The starting design is a 122-residue nanobody, modelled against a heavy metal transporter from the Terrabacteria group, or possibly a single domain of it.

Target: MRKIARIENLDCAVCAAKLEKAISDIAGVNAASLNFISQRLSLDINDAEYASAVEKIHKVAKKLEPDCVIKGL

Starting nanobody: QVQLQESGGGLVQAGGSLRLSCAASGNIFRIEAMGWYRQAPGKERELVAGIISDGRTKYADSVKGRFTISRDNAKNTVYLQMNSLKPEDTAVYYCAVEAEPPGDPFLVYSYWGQGTQVTVSS

Predicted structure:
Amino acid sequence: MRKIARIENLDCAVCAAKLEKAISDIAGVNAASLNFISQRLSLDINDAEYASAVEKIHKVAKKLEPDCVIKGL
Amino acid sequence: QVQLQESGGGLVQAGGSLRLSCAASGNIFRIEAMGWYRQAPGKERELVAGIISDGRTKYADSVKGRFTISRDNAKNTVYLQMNSLKPEDTAVYYCAVEAEPPGDPFLVYSYWGQGTQVTVSS
Repeated sequence: MRKIARIENLDCAVCAAKLEKAISDIAGVNAASLNFISQRLSLDINDAEYASAVEKIHKVAKKLEPDCVIKGL
Repeated sequence: QVQLQESGGGLVQAGGSLRLSCAASGNIFRIEAMGWYRQAPGKERELVAGIISDGRTKYADSVKGRFTISRDNAKNTVYLQMNSLKPEDTAVYYCAVEAEPPGDPFLVYSYWGQGTQVTVSS
């Protein structure tokens, strides 16, 4: 399942790189790309693990960047 | 393979101006955004200015009113006009492009130039 999400309130490019890596390491996430200038998060998520992966994505984002908001998952 | 060719850096007196250019070429399907980052010694790389395919622009607070980003879509080129330069603007400036490659237009990758030195003397 391929999803395009948007990330708001992420103002640090180094932080964006860290967040991208953390999301790509989540079980069920086959690929992740976070583009800081365009605020785009592109995800390829295993269909069977989608709900669990989305939950973990939000948790990781909240842990690393408490103010950021991911929309469109 | 995507290549970024940066130009326009150099040494300039405080209060002066420089114009940076960066042309993107290679295996590009669509450019989503282009921009400029900078990194001074001992500091983290920061976004200076960005321009998104929908026309929105972003600027670091420290450069607002002095720097202007623009792009030429026909040439896949981004420009940074830097006016009223200050010694604190001294850094290596990196062109960045967010683009979809051919073959898999879903993932947008970030590409970086080699960097060009900008030095502002007092």

Residues are numbered sequentially along each chain, not by an antibody scheme. Every structure and every effect on binding described here is a computed prediction, not a measurement.

The nanobody sits around the target's F36–I37–S38 loop. Binder residues A33, Y37, L47 and I52 surround target I37, while binder E98 hydrogen-bonds to the loop's backbone. CDR3 runs along the neighbouring strands, laying F106 across target R2, K3, I4, S42 and L43. Binder E32 and E100 form salt bridges with target R40, and binder D104 with target R2.

Each trial makes substitutions in the baseline, the best nanobody so far.

## Trial 1: A33W and E98T

With A33W in CDR1 and E98T in CDR3, predicted affinity decreases sharply, and the nanobody has no reliable placement. Tryptophan probably crowds the spot where alanine meets target I37. Threonine is probably too short to reproduce the glutamate's hydrogen bonds to target F36, I37 and S38. Either could account for the loss.

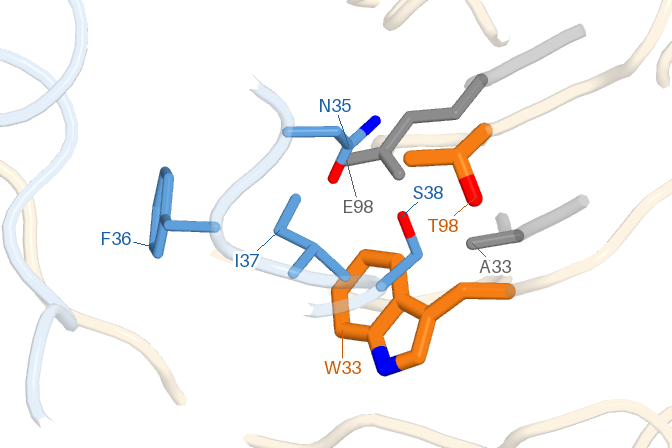
E98T and A33W beside target N35, F36, I37 and S38, with old side chains gray, new ones orange and target residues blue. Here and below, any dashes link polar atoms that lie close in one sampled model; only those that persist from model to model count as bonds in the text.

## Trial 2: K58R and L107F

K58R in CDR2 and L107F in CDR3 increase predicted affinity. The lysine bonds to the backbone of target I37; arginine, with its broader array of hydrogen-bond donors, also reaches the F36 backbone and rests against Q39. The leucine contacts target S42, whereas phenylalanine spreads over A31 and S33 too, small residues that leave room for a flat ring. Both plausibly help, and both enter the baseline.

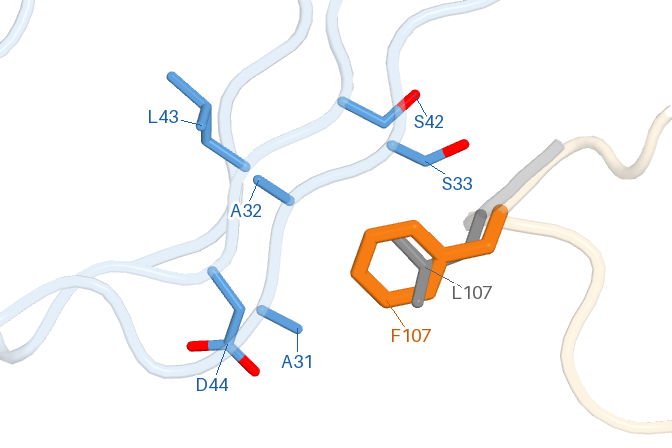
L107F beside target A31, S33, S42 and nearby strand residues.

## Trial 3: I51V and A96G

Predicted affinity decreases with I51V in CDR2 and A96G in CDR3. Both original residues only graze target I37, but trimming them coincides with losing the contact of binder L47 with target I37, and the salt bridge of binder E100 with target R40. They may support the binding surface from beneath. The baseline stays.

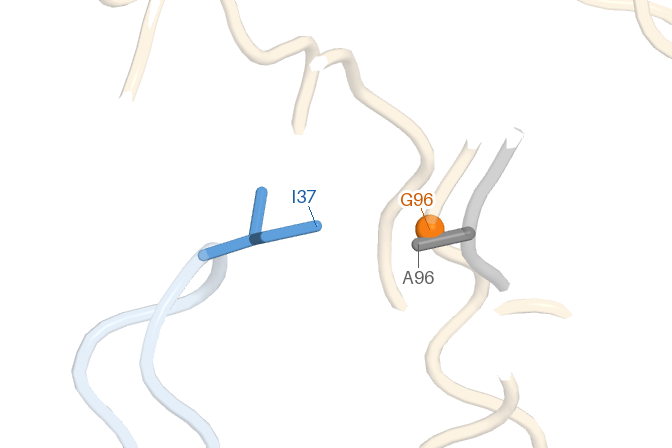
A96G near target I37.

## Trial 4: V108P and Y109K

The CDR3 pair V108P and Y109K brings an increase in predicted affinity. Proline has no amide hydrogen and gives up valine's backbone bond to target S33, but retains the bond to N35 and the packing against N35 and R40. Binder F106 gains a backbone bond to target S42. Position 109 goes from brushing target N35 to no lasting contact. Proline may stiffen the loop in a useful shape, though lysine's share is unknown. Both are carried forward.

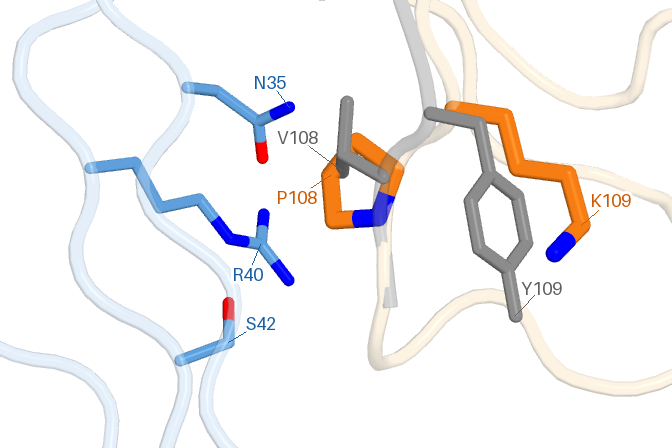
V108P and Y109K with target N35, R40 and S42.

## Trial 5: G50F, E100G and S110L

Combining G50F in CDR2 with E100G and S110L in CDR3 decreases predicted affinity. The new phenylalanine reaches target I37, but binder L47 and I52 lose their hold on it, suggesting that the ring displaces existing packing. Glycine removes the salt bridge from position 100 to target R40, and position 110 remains peripheral. None is kept.

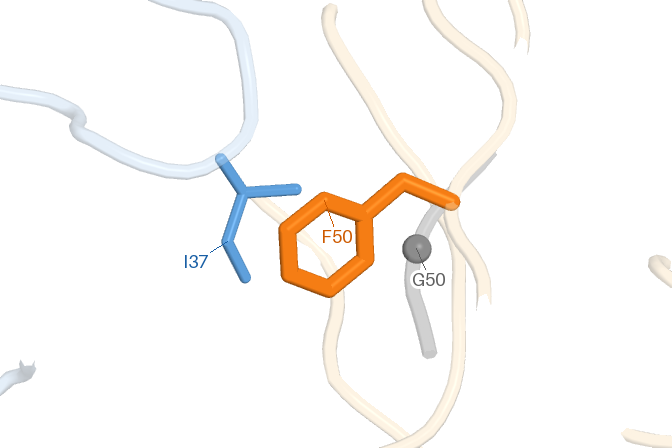
G50F beside target I37.

## Trial 6: E32K and R56I

E32K in CDR1 and R56I in CDR2 lead to a decrease in predicted affinity. Lysine puts a positive charge beside target R40 where there was a salt bridge, and the bridge from binder E100 disappears too. Isoleucine removes a like-charge pairing with target R6, but also a hydrogen bond to Q39. Any relief seems outweighed, and the baseline stands.

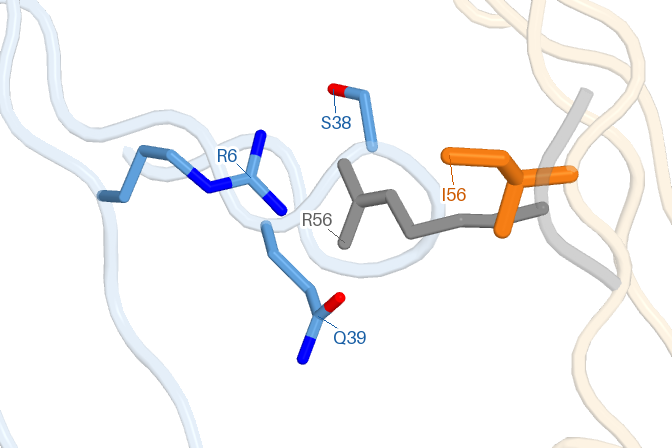
R56I near target R6, S38 and Q39.

## Trial 7: I52N and F106S

Predicted affinity decreases steeply when I52N in CDR2 accompanies F106S in CDR3. Small polar groups replace hydrophobic anchors: asparagine only skims target I37 and S38, and serine leaves most of the phenylalanine's strand patch uncovered. Binder F107 picks up target R2 and L43, but binder P108 loses N35 and R40, suggesting that the disturbance spreads along CDR3. The pair is dropped.

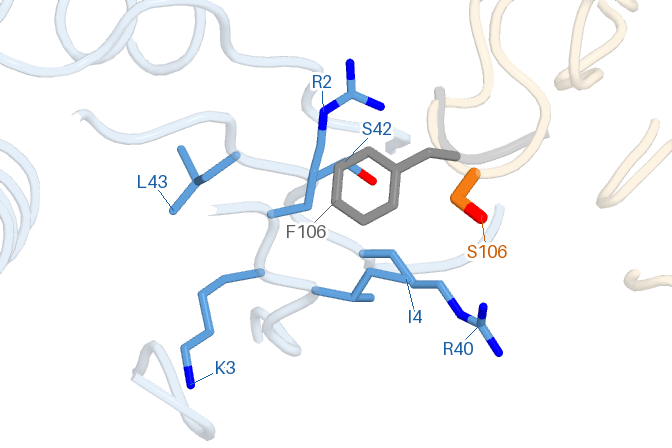
F106S against target R2, K3, I4, R40, S42 and L43.

## Trial 8: G35Q, I51L and R56Y

G35Q in CDR1, with I51L and R56Y in CDR2, causes a large decrease in predicted affinity and leaves the binding arrangement uncertain. Binder G35 and I51 lie at the fringe of target I37, where added bulk or altered branching might distort the pocket. Tyrosine replaces an arginine that bonds to target Q39. No single cause can be assigned, and the baseline remains.

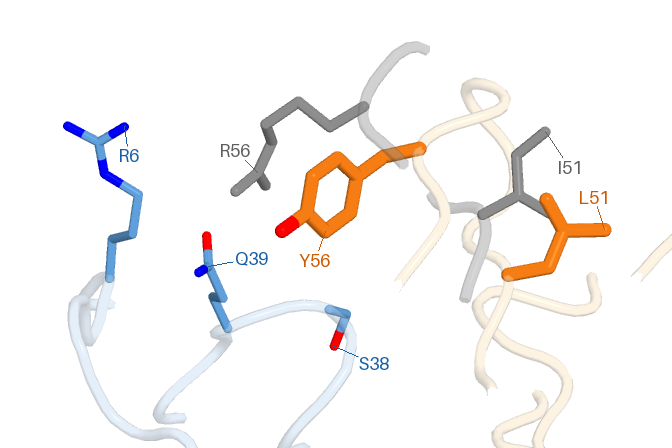
R56Y and I51L with target R6, S38 and Q39.

## Trial 9: I52L, P105N and F106P

With I52L in CDR2 and P105N and F106P in CDR3, predicted affinity decreases. Leucine preserves the packing against target I37 and S38. The new residues at 105 and 106 merely brush target R2, so the phenylalanine's broad contact and backbone bonds are gone, as is the salt bridge from binder D104. Losing the ring is the likeliest cause. Nothing is retained.

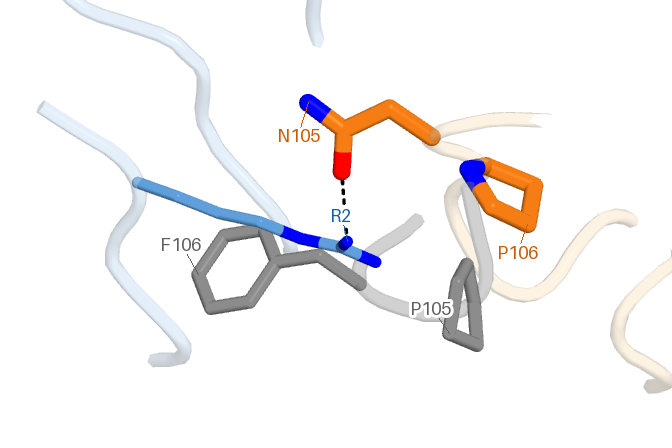
F106P and P105N near target R2, with the old binder laid onto the new pose.

## Trial 10: E32Q, A96S and D104S

E32Q in CDR1, with A96S and D104S in CDR3, leaves predicted affinity about the same. Salt bridges to target R40 and R2 both vanish, while position 96 still grazes target I37. Such bridges may be worth little when they compete with water. Set beside trial 6, this hints that a neutral residue at 32 is easier to accommodate than a positive one. The baseline is unchanged.

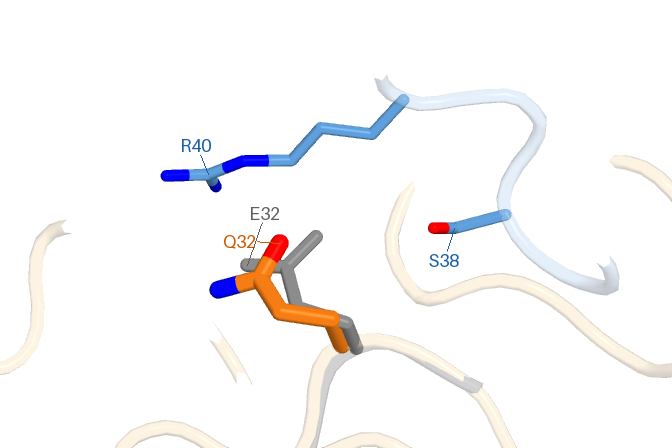
E32Q beside target S38 and R40.

## Trial 11: R58K and P108T

A large decrease in predicted affinity follows R58K in CDR2 and P108T in CDR3. The arginine by now bonds to the backbone of target L10, F36 and I37; lysine makes only faint contacts. Threonine trades proline's backbone bond to target N35 for bonds to S33 and R40. These evidently do not compensate for losing arginine's network, proline's rigidity or both, so R58 and P108 stay.

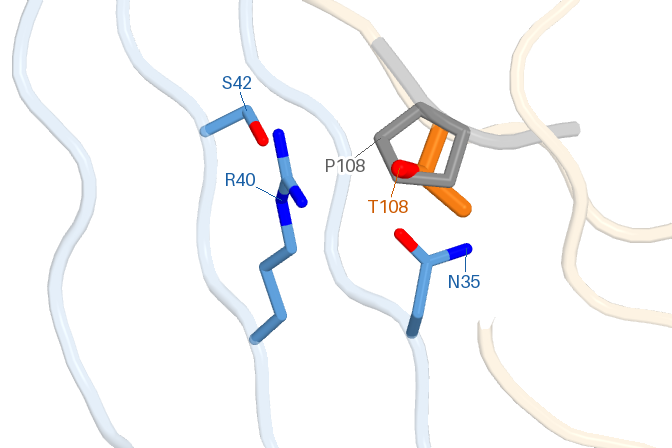
P108T with target N35, R40 and S42.

## Trial 12: P101L and G103E

P101L and G103E, both in CDR3, increase predicted affinity. Neither position makes sustained contact with the target before or after, although binder E32 now nestles against target S38 and R40. A change in loop shape is possible, but the contacts offer no direct explanation. Both join the baseline.

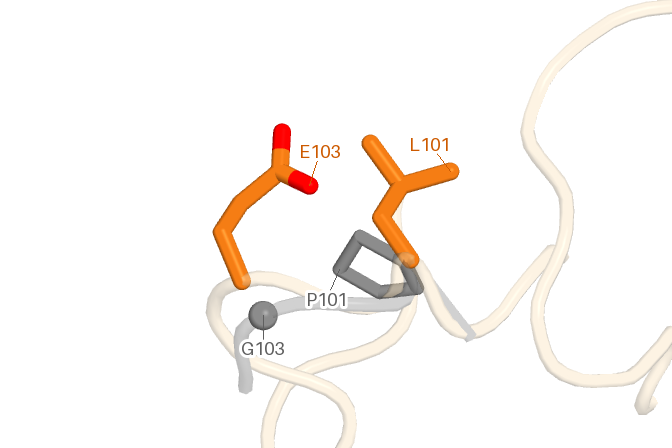
P101L and G103E, with no target residue close enough to be drawn.

## Trial 13: F29Y and P105R

Predicted affinity holds about level with F29Y in CDR1 and P105R in CDR3. Position 29 stays off the target, and arginine, like proline, only skims target R40. Binder E32 loses its recently gained packing without evident cost. The pair is not adopted.

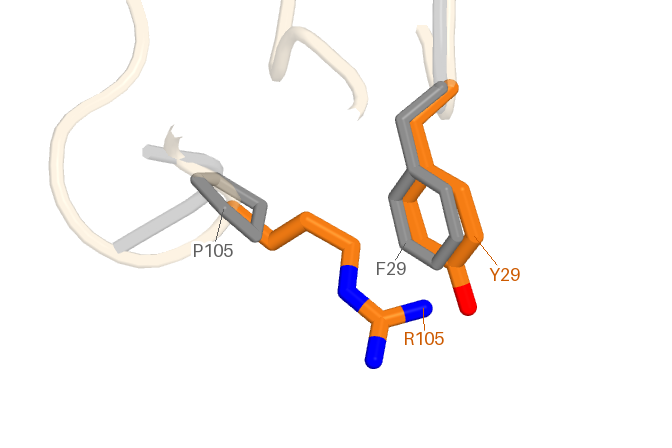
P105R and F29Y, with no target residue near enough to appear.

## Trial 14: I52T and S110T

I52T in CDR2 and S110T in CDR3 decrease predicted affinity. Threonine is branched like isoleucine but smaller and polar, and at 52 it hardly reaches target I37 and S38. Binder R58 also loses its bond to the target I37 backbone. Position 110 brushes target N35 either way, making 52 the likelier cause. The baseline holds.

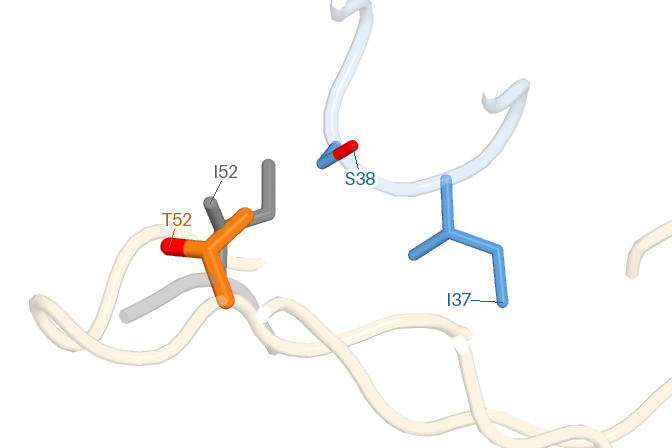
I52T beside target I37 and S38.

## Trial 15: F107L and P108V

Restoring two original CDR3 residues through F107L and P108V decreases predicted affinity greatly. Leucine makes only light contact where the ring covered target A31 and S42. Valine regains its backbone bond to target S33, but binder E32 loses its bridge to target R40. As in trial 11, extra hydrogen bonding at 108 does not rescue the design. F107 and P108 remain.

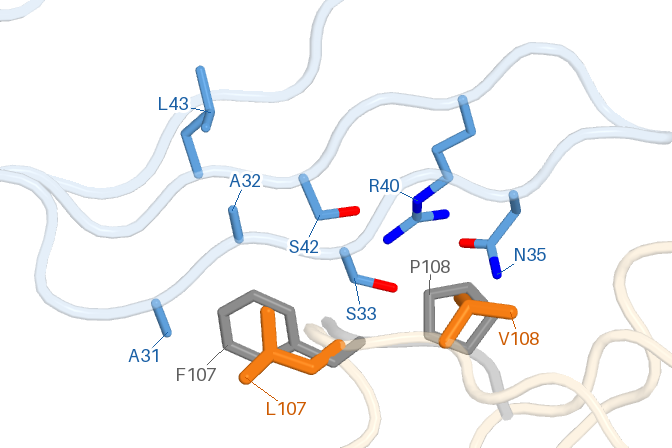
F107L and P108V along target A31, S33, N35, R40 and S42.

## Trial 16: F29Y, I52T and S110T

For F29Y together with I52T and S110T, predicted affinity decreases. The tyrosine stays clear of the target, position 110 remains marginal, and threonine at 52 again loosens the grip on target I37 and S38. The result echoes trial 14, and the set is discarded.

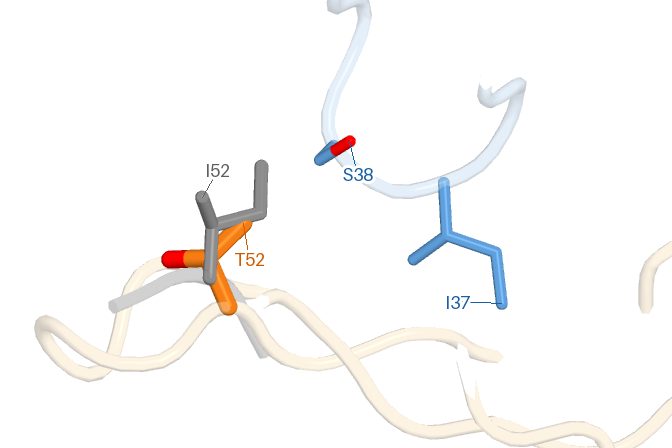
I52T next to target I37 and S38.

## Trial 17: A33G and P105V

A33G in CDR1 and P105V in CDR3 make no appreciable difference to predicted affinity. Removing alanine's methyl group weakens contact with target I37 and S38, while valine grazes target R40 as proline does. Position 33 apparently tolerates shrinking. The baseline is kept.

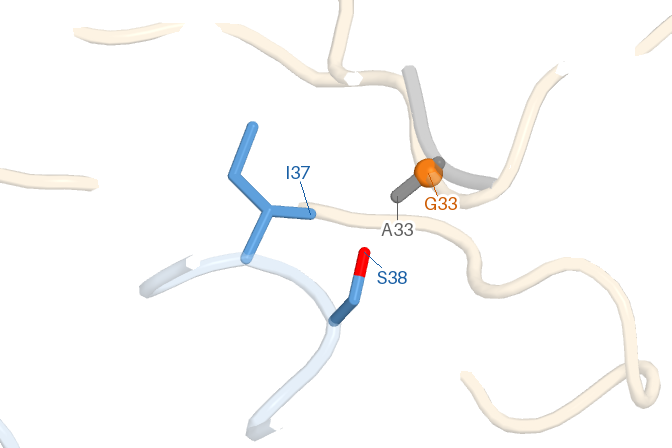
A33G near target I37 and S38.

## Trial 18: F29Y, E100L and P105R

F29Y in CDR1, with E100L and P105R in CDR3, increases predicted affinity. Leucine gives up the salt bridge to target R40 and only brushes it, while neither of the other new residues holds the target. Trial 13 tested those two on the same baseline without gain, so E100L makes the difference in this setting. The contacts do not show why, though leucine might support the loop or cost less to remove from water. All three are carried forward.

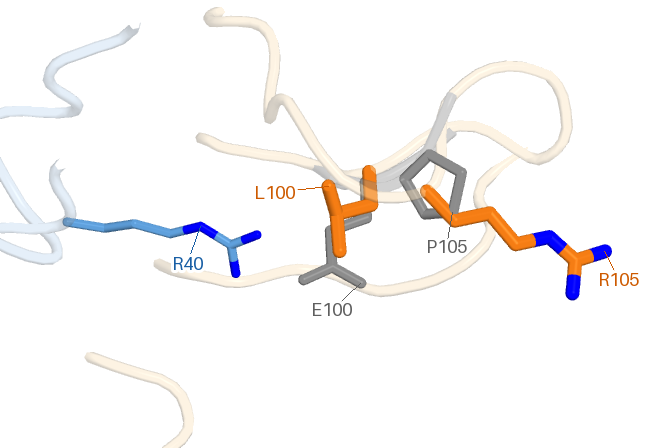
E100L and P105R with target R40.

## Trial 19: M34V and F107N

Predicted affinity decreases with M34V in CDR1 and F107N in CDR3. Position 34 stays at the margin of target I37. Asparagine, however, cannot match the ring's coverage of target A31, A32, S33 and S42, which probably explains the loss. The baseline stays.

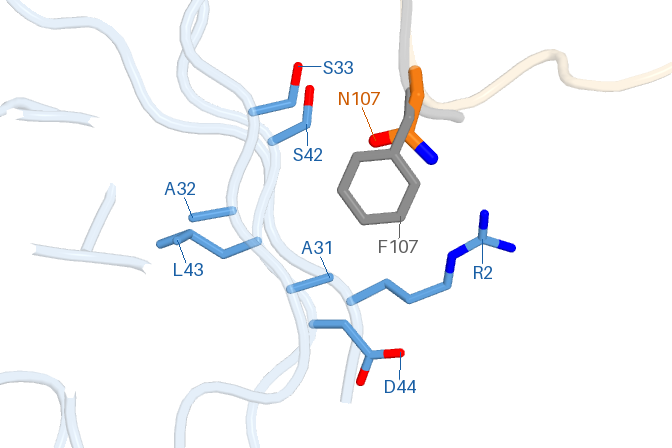
F107N beside target R2, A31, A32, S33 and S42.

## What the target wants

The best design comes from trial 18, carrying F29Y, K58R, E100L, P101L, G103E, P105R, L107F, V108P and Y109K. Its predicted affinity is far higher than at the start, and its interface is modelled with confidence.

Final nanobody: QVQLQESGGGLVQAGGSLRLSCAASGNIYRIEAMGWYRQAPGKERELVAGIISDGRTRYADSVKGRFTISRDNAKNTVYLQMNSLKPEDTAVYYCAVEALLPEDRFFPKSYWGQGTQVTVSS

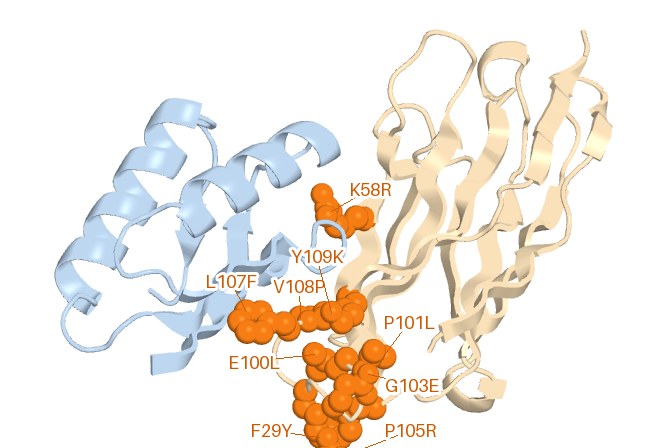
The final complex, with the target pale blue, the binder pale orange and side chains that differ from the start as orange spheres.

The predictions favor a hydrophobic pocket around the target's F36–I37–S38 loop, lined by binder Y37, L47 and I52, with small residues at 33, 35 and 50. Binder E98 and R58 supply long polar side chains that bond to the loop's backbone. Along the target's strands, the predictions favor aromatic rings at binder 106 and 107, followed by proline at 108. Most of these preferences are inferred from combined substitutions.

Salt bridges appear less important: those from binder 32 and 104 can go with little predicted change, and leucine is favored over glutamate at 100. The changes to avoid are crowding the pocket around target I37, putting a small polar residue at binder 52, removing either CDR3 ring, giving up R58 or P108, and placing a positive charge at binder 32, beside target R40.